The surface this binder covers is a mostly helical patch of a DUF4332 domain-containing protein from a candidate division KSB1 bacterium, where leucine, valine and cysteine side chains lie among polar and charged ones. The binder is a nanobody, numbered sequentially along its chain rather than by an antibody scheme.

Target sequence: MIMSKEPYHELINLGLGKRYAELLKATGVASVPELAERHPENLHLCLVVTNEEKKLVRKLPTLSKVAAWVEQARNSLTA

Starting binder: QVQLQESGGGLVQAGGSLRLSCAASGNTSRIAIIGWYRQAPGKERELVASITSGGGTYYADSVKGRFTISRDNAKNTVYLQMNSLKPEDTAVYYCAALVPVGSTSNTLGPGDPLYWGQGTQVTVSS

Predicted starting complex, target first:
Amino acid sequence: MIMSKEPYHELINLGLGKRYAELLKATGVASVPELAERHPENLHLCLVVTNEEKKLVRKLPTLSKVAAWVEQARNSLTA
Amino acid sequence: QVQLQESGGGLVQAGGSLRLSCAASGNTSRIAIIGWYRQAPGKERELVASITSGGGTYYADSVKGRFTISRDNAKNTVYLQMNSLKPEDTAVYYCAALVPVGSTSNTLGPGDPLYWGQGTQVTVSS
């Protein structure tokens, strides 16, 4: 059985929305475990670089929104 | 190893201007982006402006049209020109540099080092 090739659907299920999930995937974060292991400040600046190159979103997430995403991801793995 | 040193902060009247400098030293050739963050008392740290190694810039909505980020590659220094300053711009301003660990300057991944300066206080009085 061929598994799905769209892993960012896990991120959509966390409630991030499709465009932010696409931005995360473009930054190299395509799954909940990958998101959970990131440090928010490092990830945030990576998202800035990626969006400057690819223009995937009009409004970058704030640092505190990124921190909330990382915490959400971490909590979902420990449940 | 990258060291960052901010300078240029101080006390200024509302409507005035300051220019912050972020001088980078050490292994600076692989810095992918330098960003300016600020943190006011009781608030969370926020990204104000950034400039990539390719020259692309970002500005927070709250500073667009008032702040300009620029780079002098010969001096390994990034500047933040802050015009039309308002009391709500009062904060400690930090520069940060992201350095990819991969073989290309475009490779950004988990654990890429982020280096911070010590911060410089900007106080805007009314």
């Amino acid at each position: 059985m061929i598994m799905s090739k769209e892993p960012y659907h896990e991120l959509i299920n966390l409630g991030l929305g499709k465009r932010y999930a696409e931005l995360l995937k473009a930054t190299g974060v395509a799954s909940v475990p990958e998101l959970a292991e990131r440090h928010p400040e490092n990830l945030h600046l990576c998202l800035v670089v990626t969006n400057e190159e690819k223009k995937l979103v009009r409004k970058l997430p704030t640092l505190s929104k990124v921190a909330a995403w990382v915490e959400q991801a971490r909590n979902s793995l420990t449940a | 190893q990258v060291q960052l040193q901010e300078s240029g902060g101080g006390l200024v009247q509302a409507g005035g201007s300051l220019r912050l400098s972020c001088a980078a030293s050490g292994n600076t050739s692989r810095i992918a982006i330098i960003g300016w963050y600020r943190q006011a008392p009781g608030k969370e740290r926020e990204l104000v402006a950034s400039i990539t190694s390719g020259g692309g810039t970002y500005y927070a909505d709250s500073v667009k049209g008032r702040f300009t980020i620029s780079r002098d590659n010969a001096k390994n220094t990034v500047y933040l020109q802050m015009n039309s300053l308002k009391p709500e711009d009062t904060a400690v301003y930090y520069c940060a540099a992201l350095v990819p660990v991969g073989s290309t300057s475009n490779t950004l991944g988990p654990g890429d080092p982020l280096y911070w300066g010590q911060g410089t206080q900007v106080t805007v009085s009314s």

All structures and all effects of sequence changes described here are computed, not measured. Each mutant is built on the best design so far, called the baseline, and compared with it.

Introduced into the starting binder, P110Q is a predicted improvement for binding. Pro110, in CDR3, rests against the target's Arg38, whereas glutamine only grazes Glu37 and Arg38. A polar side chain may suit these charged neighbors, but the contacts alone do not explain the gain. This mutant becomes the baseline.

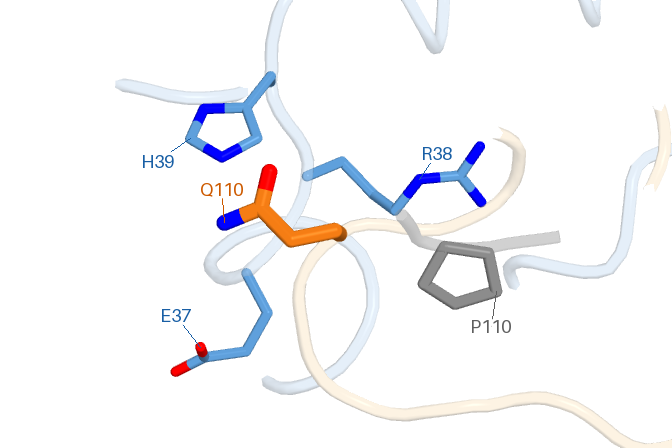
P110Q beside the target's Glu37, Arg38 and His39, with the old side chain gray, the new one orange and target residues blue. Only one of the repeated predictions is pictured each time, with dashes for its possible hydrogen bonds; a bond that most other predictions lack is treated as absent in the text.

The modeled complex suggests that I34T, G54S and Y58W together loosen binding greatly. Binder positions 34 and 54 have no steady target contact before or after. In CDR2, Trp58 keeps the tyrosine's contact with the target's Leu60 and adds Val48. However, the binder's Ile33 loses Val48, and its Tyr37 loses Leu45 and a hydrogen bond to His44. New contacts elsewhere apparently fail to compensate.

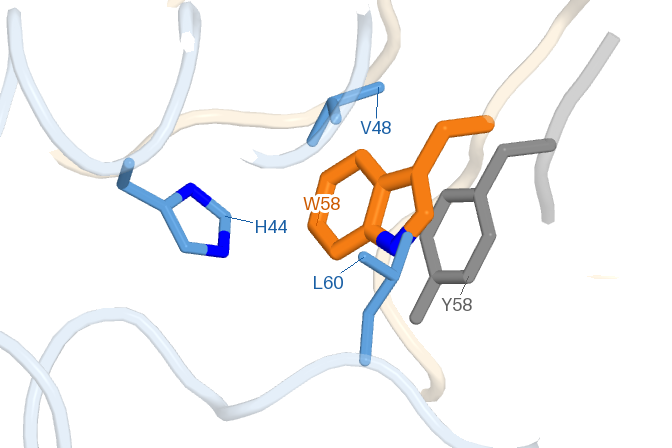
Y58W with the target's His44, Val48 and Leu60.

The G56K, G109T, D112N mutant is thought to be less able to bind. Lys56, in CDR2, merely brushes the target's Glu52, as glycine does, so the opposite charges form no salt bridge. In CDR3, Thr109 gives up faint contacts with Glu37 and Arg38, while Asn112 retains the backbone hydrogen bond to Asn42. The binder's Tyr37 also loses Leu45. No single change can be blamed.

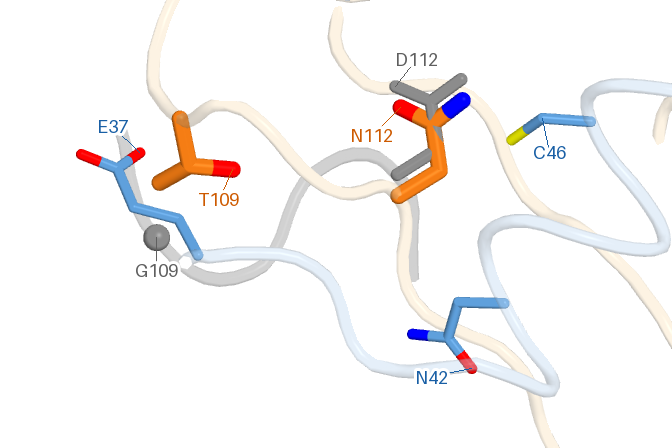
D112N and G109T with the target's Glu37, Asn42 and Cys46.

Combining A96W, Q110L and P113Y severely compromises predicted affinity. The original CDR3 residues lightly touch the target: Ala96 at Leu45, Gln110 at Glu37 and Arg38, and Pro113 at Asn42. The mutant cannot be placed reliably on the target, perhaps because the two new aromatic side chains lack room.

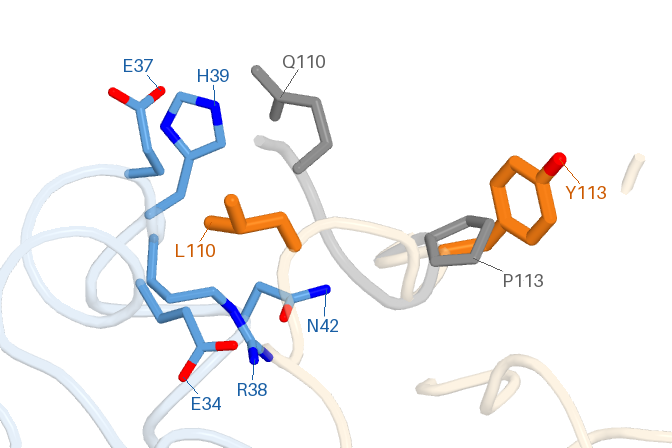
Q110L and P113Y, laid onto the baseline's pose, with the target's Glu34, Glu37, Arg38, His39 and Asn42.

Introducing G56S and G111R is expected to lower binding sharply. The binder's Ser56 gains a hydrogen bond to the target's Glu52, but Arg111 loses the glycine's light contacts with Arg38 and Asn42, and the framework's Tyr37 no longer bonds to His44. An added positive charge near Arg38 may be unfavorable. One new hydrogen bond does not guarantee a better interface.

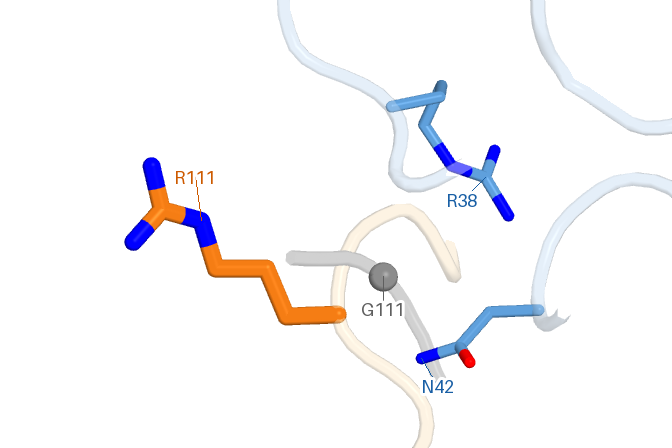
G111R with the target's Arg38 and Asn42.

With Q110N, G111I and D112T, predicted binding gets much worse. In the baseline this CDR3 stretch skims the target's Glu37 and Arg38 and hydrogen-bonds to Asn42; the mutant has no dependable docking position. Isoleucine and threonine branch close to the backbone and may disfavor a turn that glycine and aspartate allow.

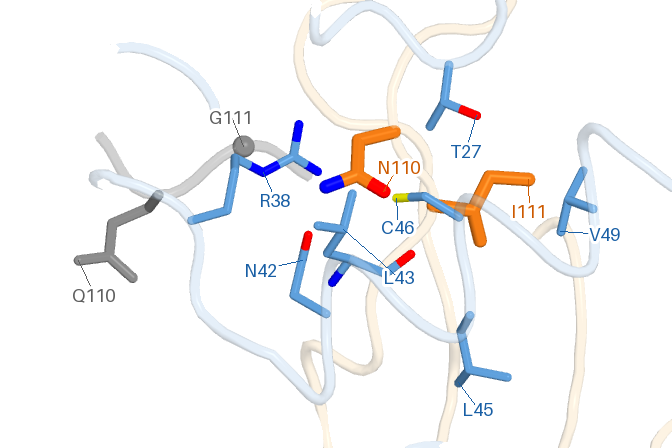
G111I and Q110N, laid onto the baseline's pose, with target residues including Arg38, Asn42 and Cys46.

L98G is a major predicted setback for binding. Leu98, in CDR3, lies against the target's Leu45 and Cys46, and glycine makes no steady contact. Because this change stands alone, it shows the position's importance, probably for covering these nonpolar side chains.

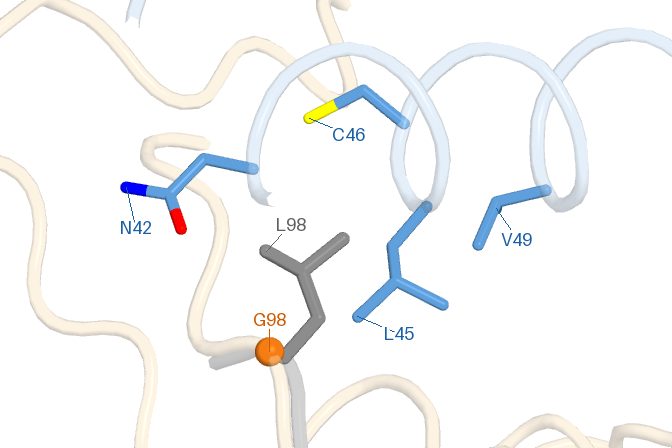
L98G with the target's Asn42, Leu45, Cys46 and Val49.

The model suggests that I33V loosens binding. Ile33, in CDR1, spans the target's Leu45, Val48 and Val49. Valine, one carbon smaller, keeps Leu45 and Val49 but misses Val48, which likely accounts for the loss.

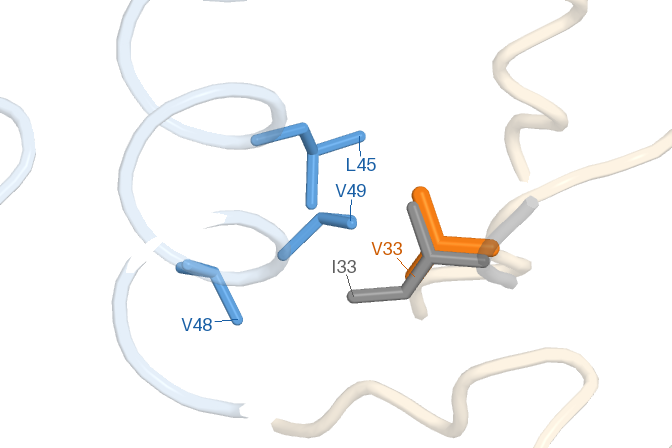
I33V with the target's Leu45, Val48 and Val49.

Combining I33V with Y58W and G111S is thought to leave the binder less able to bind. Val33 again misses the target's Val48, Trp58 meets Leu60 as tyrosine does, and Ser111 loses the faint contacts with Arg38 and Asn42. The outcome resembles that of I33V alone, with no evident rescue.

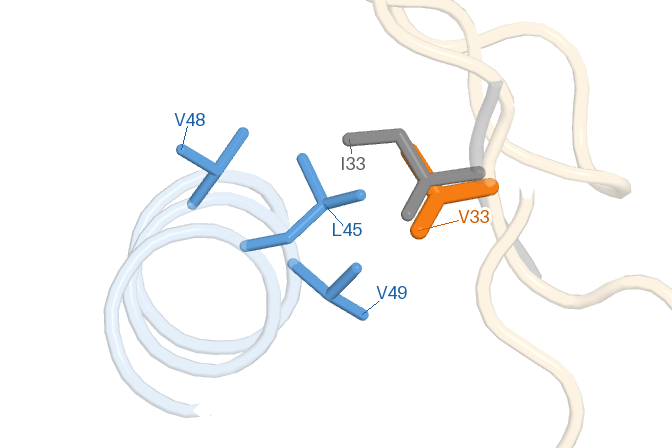
I33V in the triple mutant, with the target's Leu45, Val48 and Val49.

The pair I33F and S50Y heavily compromises computed affinity. The binder's Ile33 and Ser50 both border the target's Val48, the CDR2 serine only lightly. With both replaced, no trustworthy complex emerges. Two rings directed at the same part of a helix may crowd it.

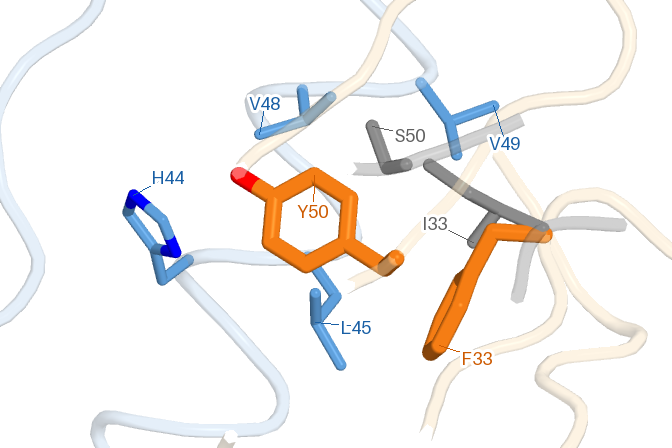
I33F and S50Y with the target's His44, Leu45, Val48 and Val49.

Introducing Y58W alone is expected to lower binding substantially. The larger ring keeps the target's Leu60 and adds Val48, and the binder's Leu47 gains Leu45, but its Thr52 loses Glu52. Tryptophan may shift how CDR2 sits in this baseline, although the contacts hardly explain so large a drop.

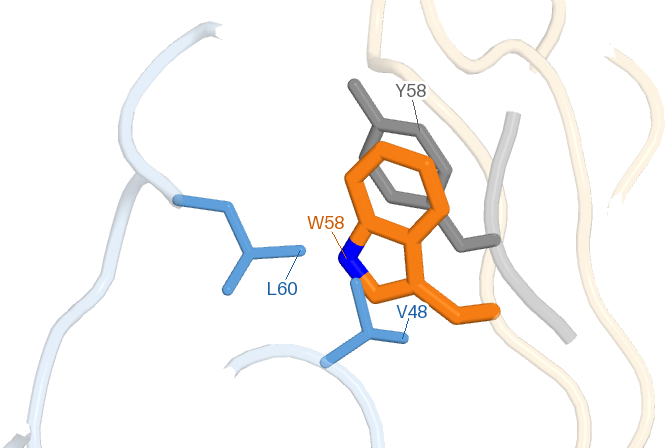
Y58W with the target's Val48 and Leu60.

When A96W, L98W and Q110T are combined, modeled binding gets far worse. The binder's Ala96 and Leu98 both face the target's Leu45, while Gln110 skims Glu37 and Arg38. The mutant finds no convincing placement. Two tryptophans may overfill the space beside Leu45, however well their nonpolar character matches it.

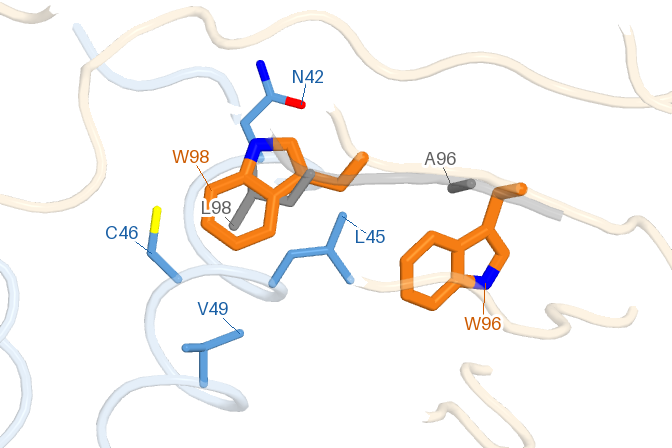
L98W and A96W with the target's Asn42, Leu45, Cys46 and Val49.

D112I is a large predicted setback. The binder's Asp112 forms a backbone hydrogen bond to the target's Asn42, and with isoleucine the binding arrangement becomes uncertain. Since the similarly shaped asparagine preserves that bond, a short polar side chain may help hold the loop in position.

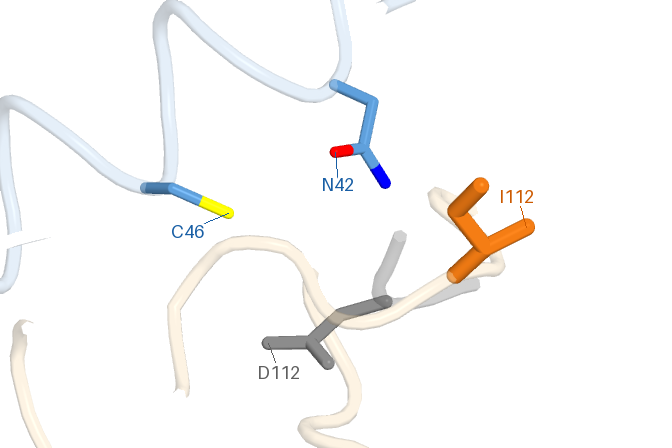
D112I, laid onto the baseline's pose, with the target's Asn42 and Cys46.

Modeling suggests that G109L with P113A loosens binding. Despite its size, the binder's Leu109 touches the target's Glu37 and Arg38 as lightly as glycine does, while Ala113 loses the proline's slight contact with Asn42. Replacing a glycine and a proline may disturb the shape of CDR3 with no packing in return.

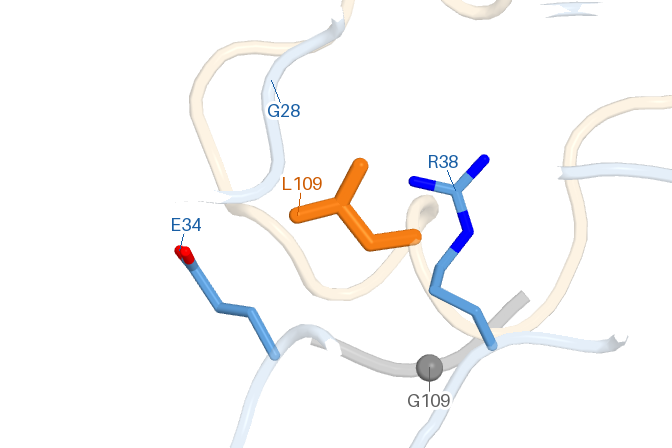
G109L with the target's Gly28, Glu34 and Arg38, the old binder laid onto the new pose.

The A32I, L114V mutant is thought to be far better able to bind. In CDR1, Ile32 turns the alanine's glancing contact with the target's Val49 into real nonpolar packing. In CDR3, the shorter Val114 keeps Asn42 but releases Glu41. The binder's Trp116 gains a hydrogen bond to Asn42 as Asp112 loses its own, and Leu47 gains Val48 as Tyr37 loses Leu45. The interface seems to settle differently, and the credit belongs to the pair. Both changes enter the baseline.

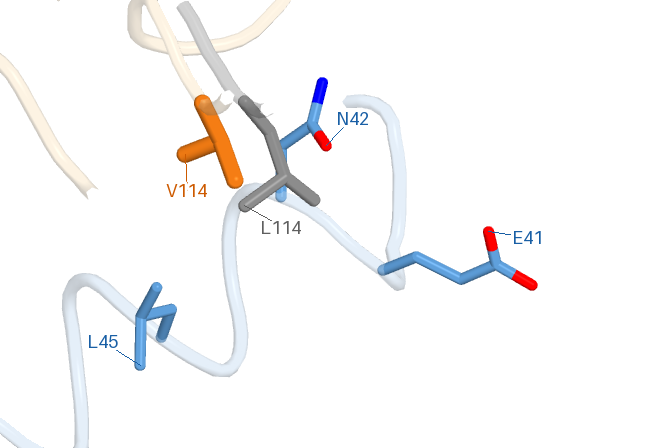
L114V with the target's Glu41, Asn42 and Leu45.

Together, L108E, G111W and D112E badly compromise predicted affinity. In the new baseline, the binder's Leu108 grazes the target's Thr27 and Gly28, Gly111 grazes Arg38, and Asp112 rests on Cys46. The mutant yields no credible pose. Added charge and bulk may keep CDR3 from lying against this surface.

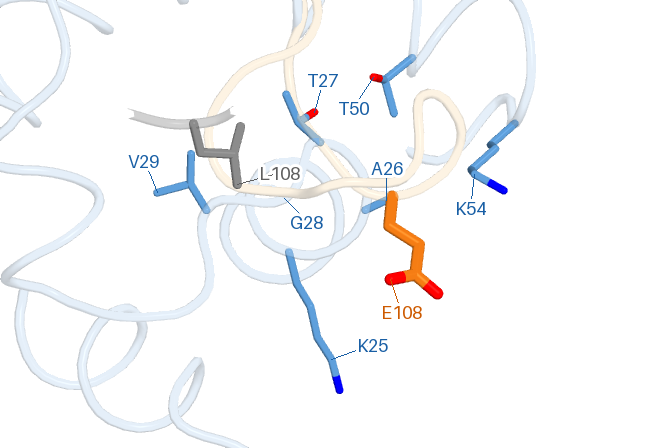
L108E, laid onto the baseline's pose, with target residues including Thr27, Gly28 and Lys54.

Introducing I33L is expected to lower binding markedly. Like valine, the binder's Leu33 holds the target's Leu45 and Val49 but misses Val48. Other binder residues gain nonpolar contacts, while Asp61 loses its salt bridge to the target's Lys59. Leucine and isoleucine are isomers, so branching appears to matter here as well as size.

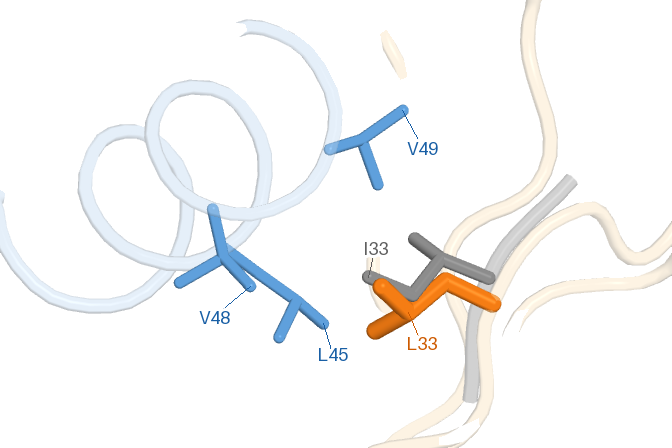
I33L with the target's Leu45, Val48 and Val49.

With I34T, Y58W and Q110P, predicted binding gets better. The restored Pro110 lies against the target's Glu37 and Arg38, where glutamine in this baseline has no steady contact. Trp58 keeps Leu60, Thr34 stays off the target, and the binder's Asp61 loses its salt bridge to Lys59. Each change has run against this outcome in an earlier setting, so context probably matters, and none can take sole credit. All three are kept.

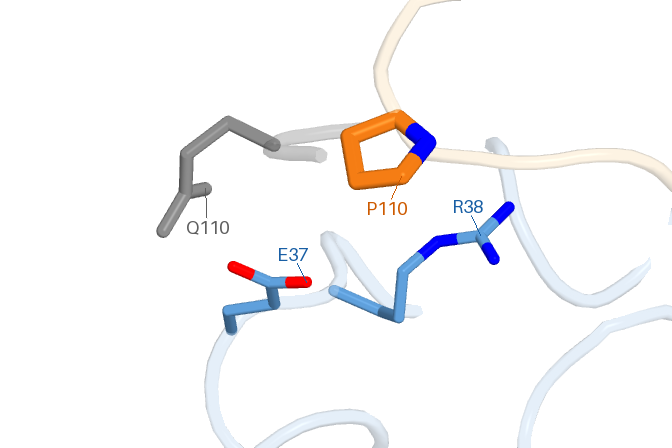
Q110P with the target's Glu37 and Arg38.

This mutant is the best overall, with a confidently modeled interface and far better predicted binding than the start. Its net changes are A32I, I34T, Y58W and L114V.

Final binder: QVQLQESGGGLVQAGGSLRLSCAASGNTSRIIITGWYRQAPGKERELVASITSGGGTWYADSVKGRFTISRDNAKNTVYLQMNSLKPEDTAVYYCAALVPVGSTSNTLGPGDPVYWGQGTQVTVSS

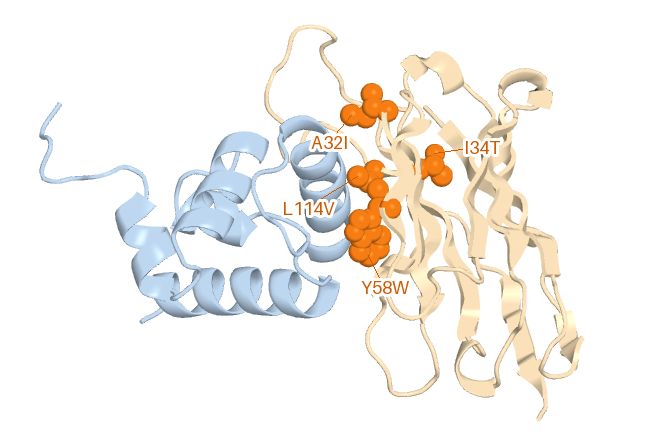
The final complex, with the target pale blue, the binder pale orange and side chains that differ from the start as orange spheres.

The predictions favor closely fitted aliphatic side chains over the target's Leu45, Cys46, Val48 and Val49. In the binder, that means isoleucine at 33, leucine at 98 and, as a pair, Ile32 with Val114. Around this center, the framework's Tyr37 hydrogen-bonds to the target's His44 and Trp116 to Asn42, Thr52 meets Glu52, and an aromatic residue at 58 covers Leu60. Tryptophan at 58 is favored only in the final combination, and the choice of proline or glutamine at 110 likewise appears to depend on its setting.

The predictions disfavor shortening or rebranching the binder's Ile33, stripping the side chain from Leu98, and putting isoleucine in place of Asp112. With less certainty, because the changes come in groups, they also discourage large rings at binder positions 33, 50, 96 and 98, and replacing Gly109, Gly111 or Pro113. On this surface, fit seems to count for more than added bulk.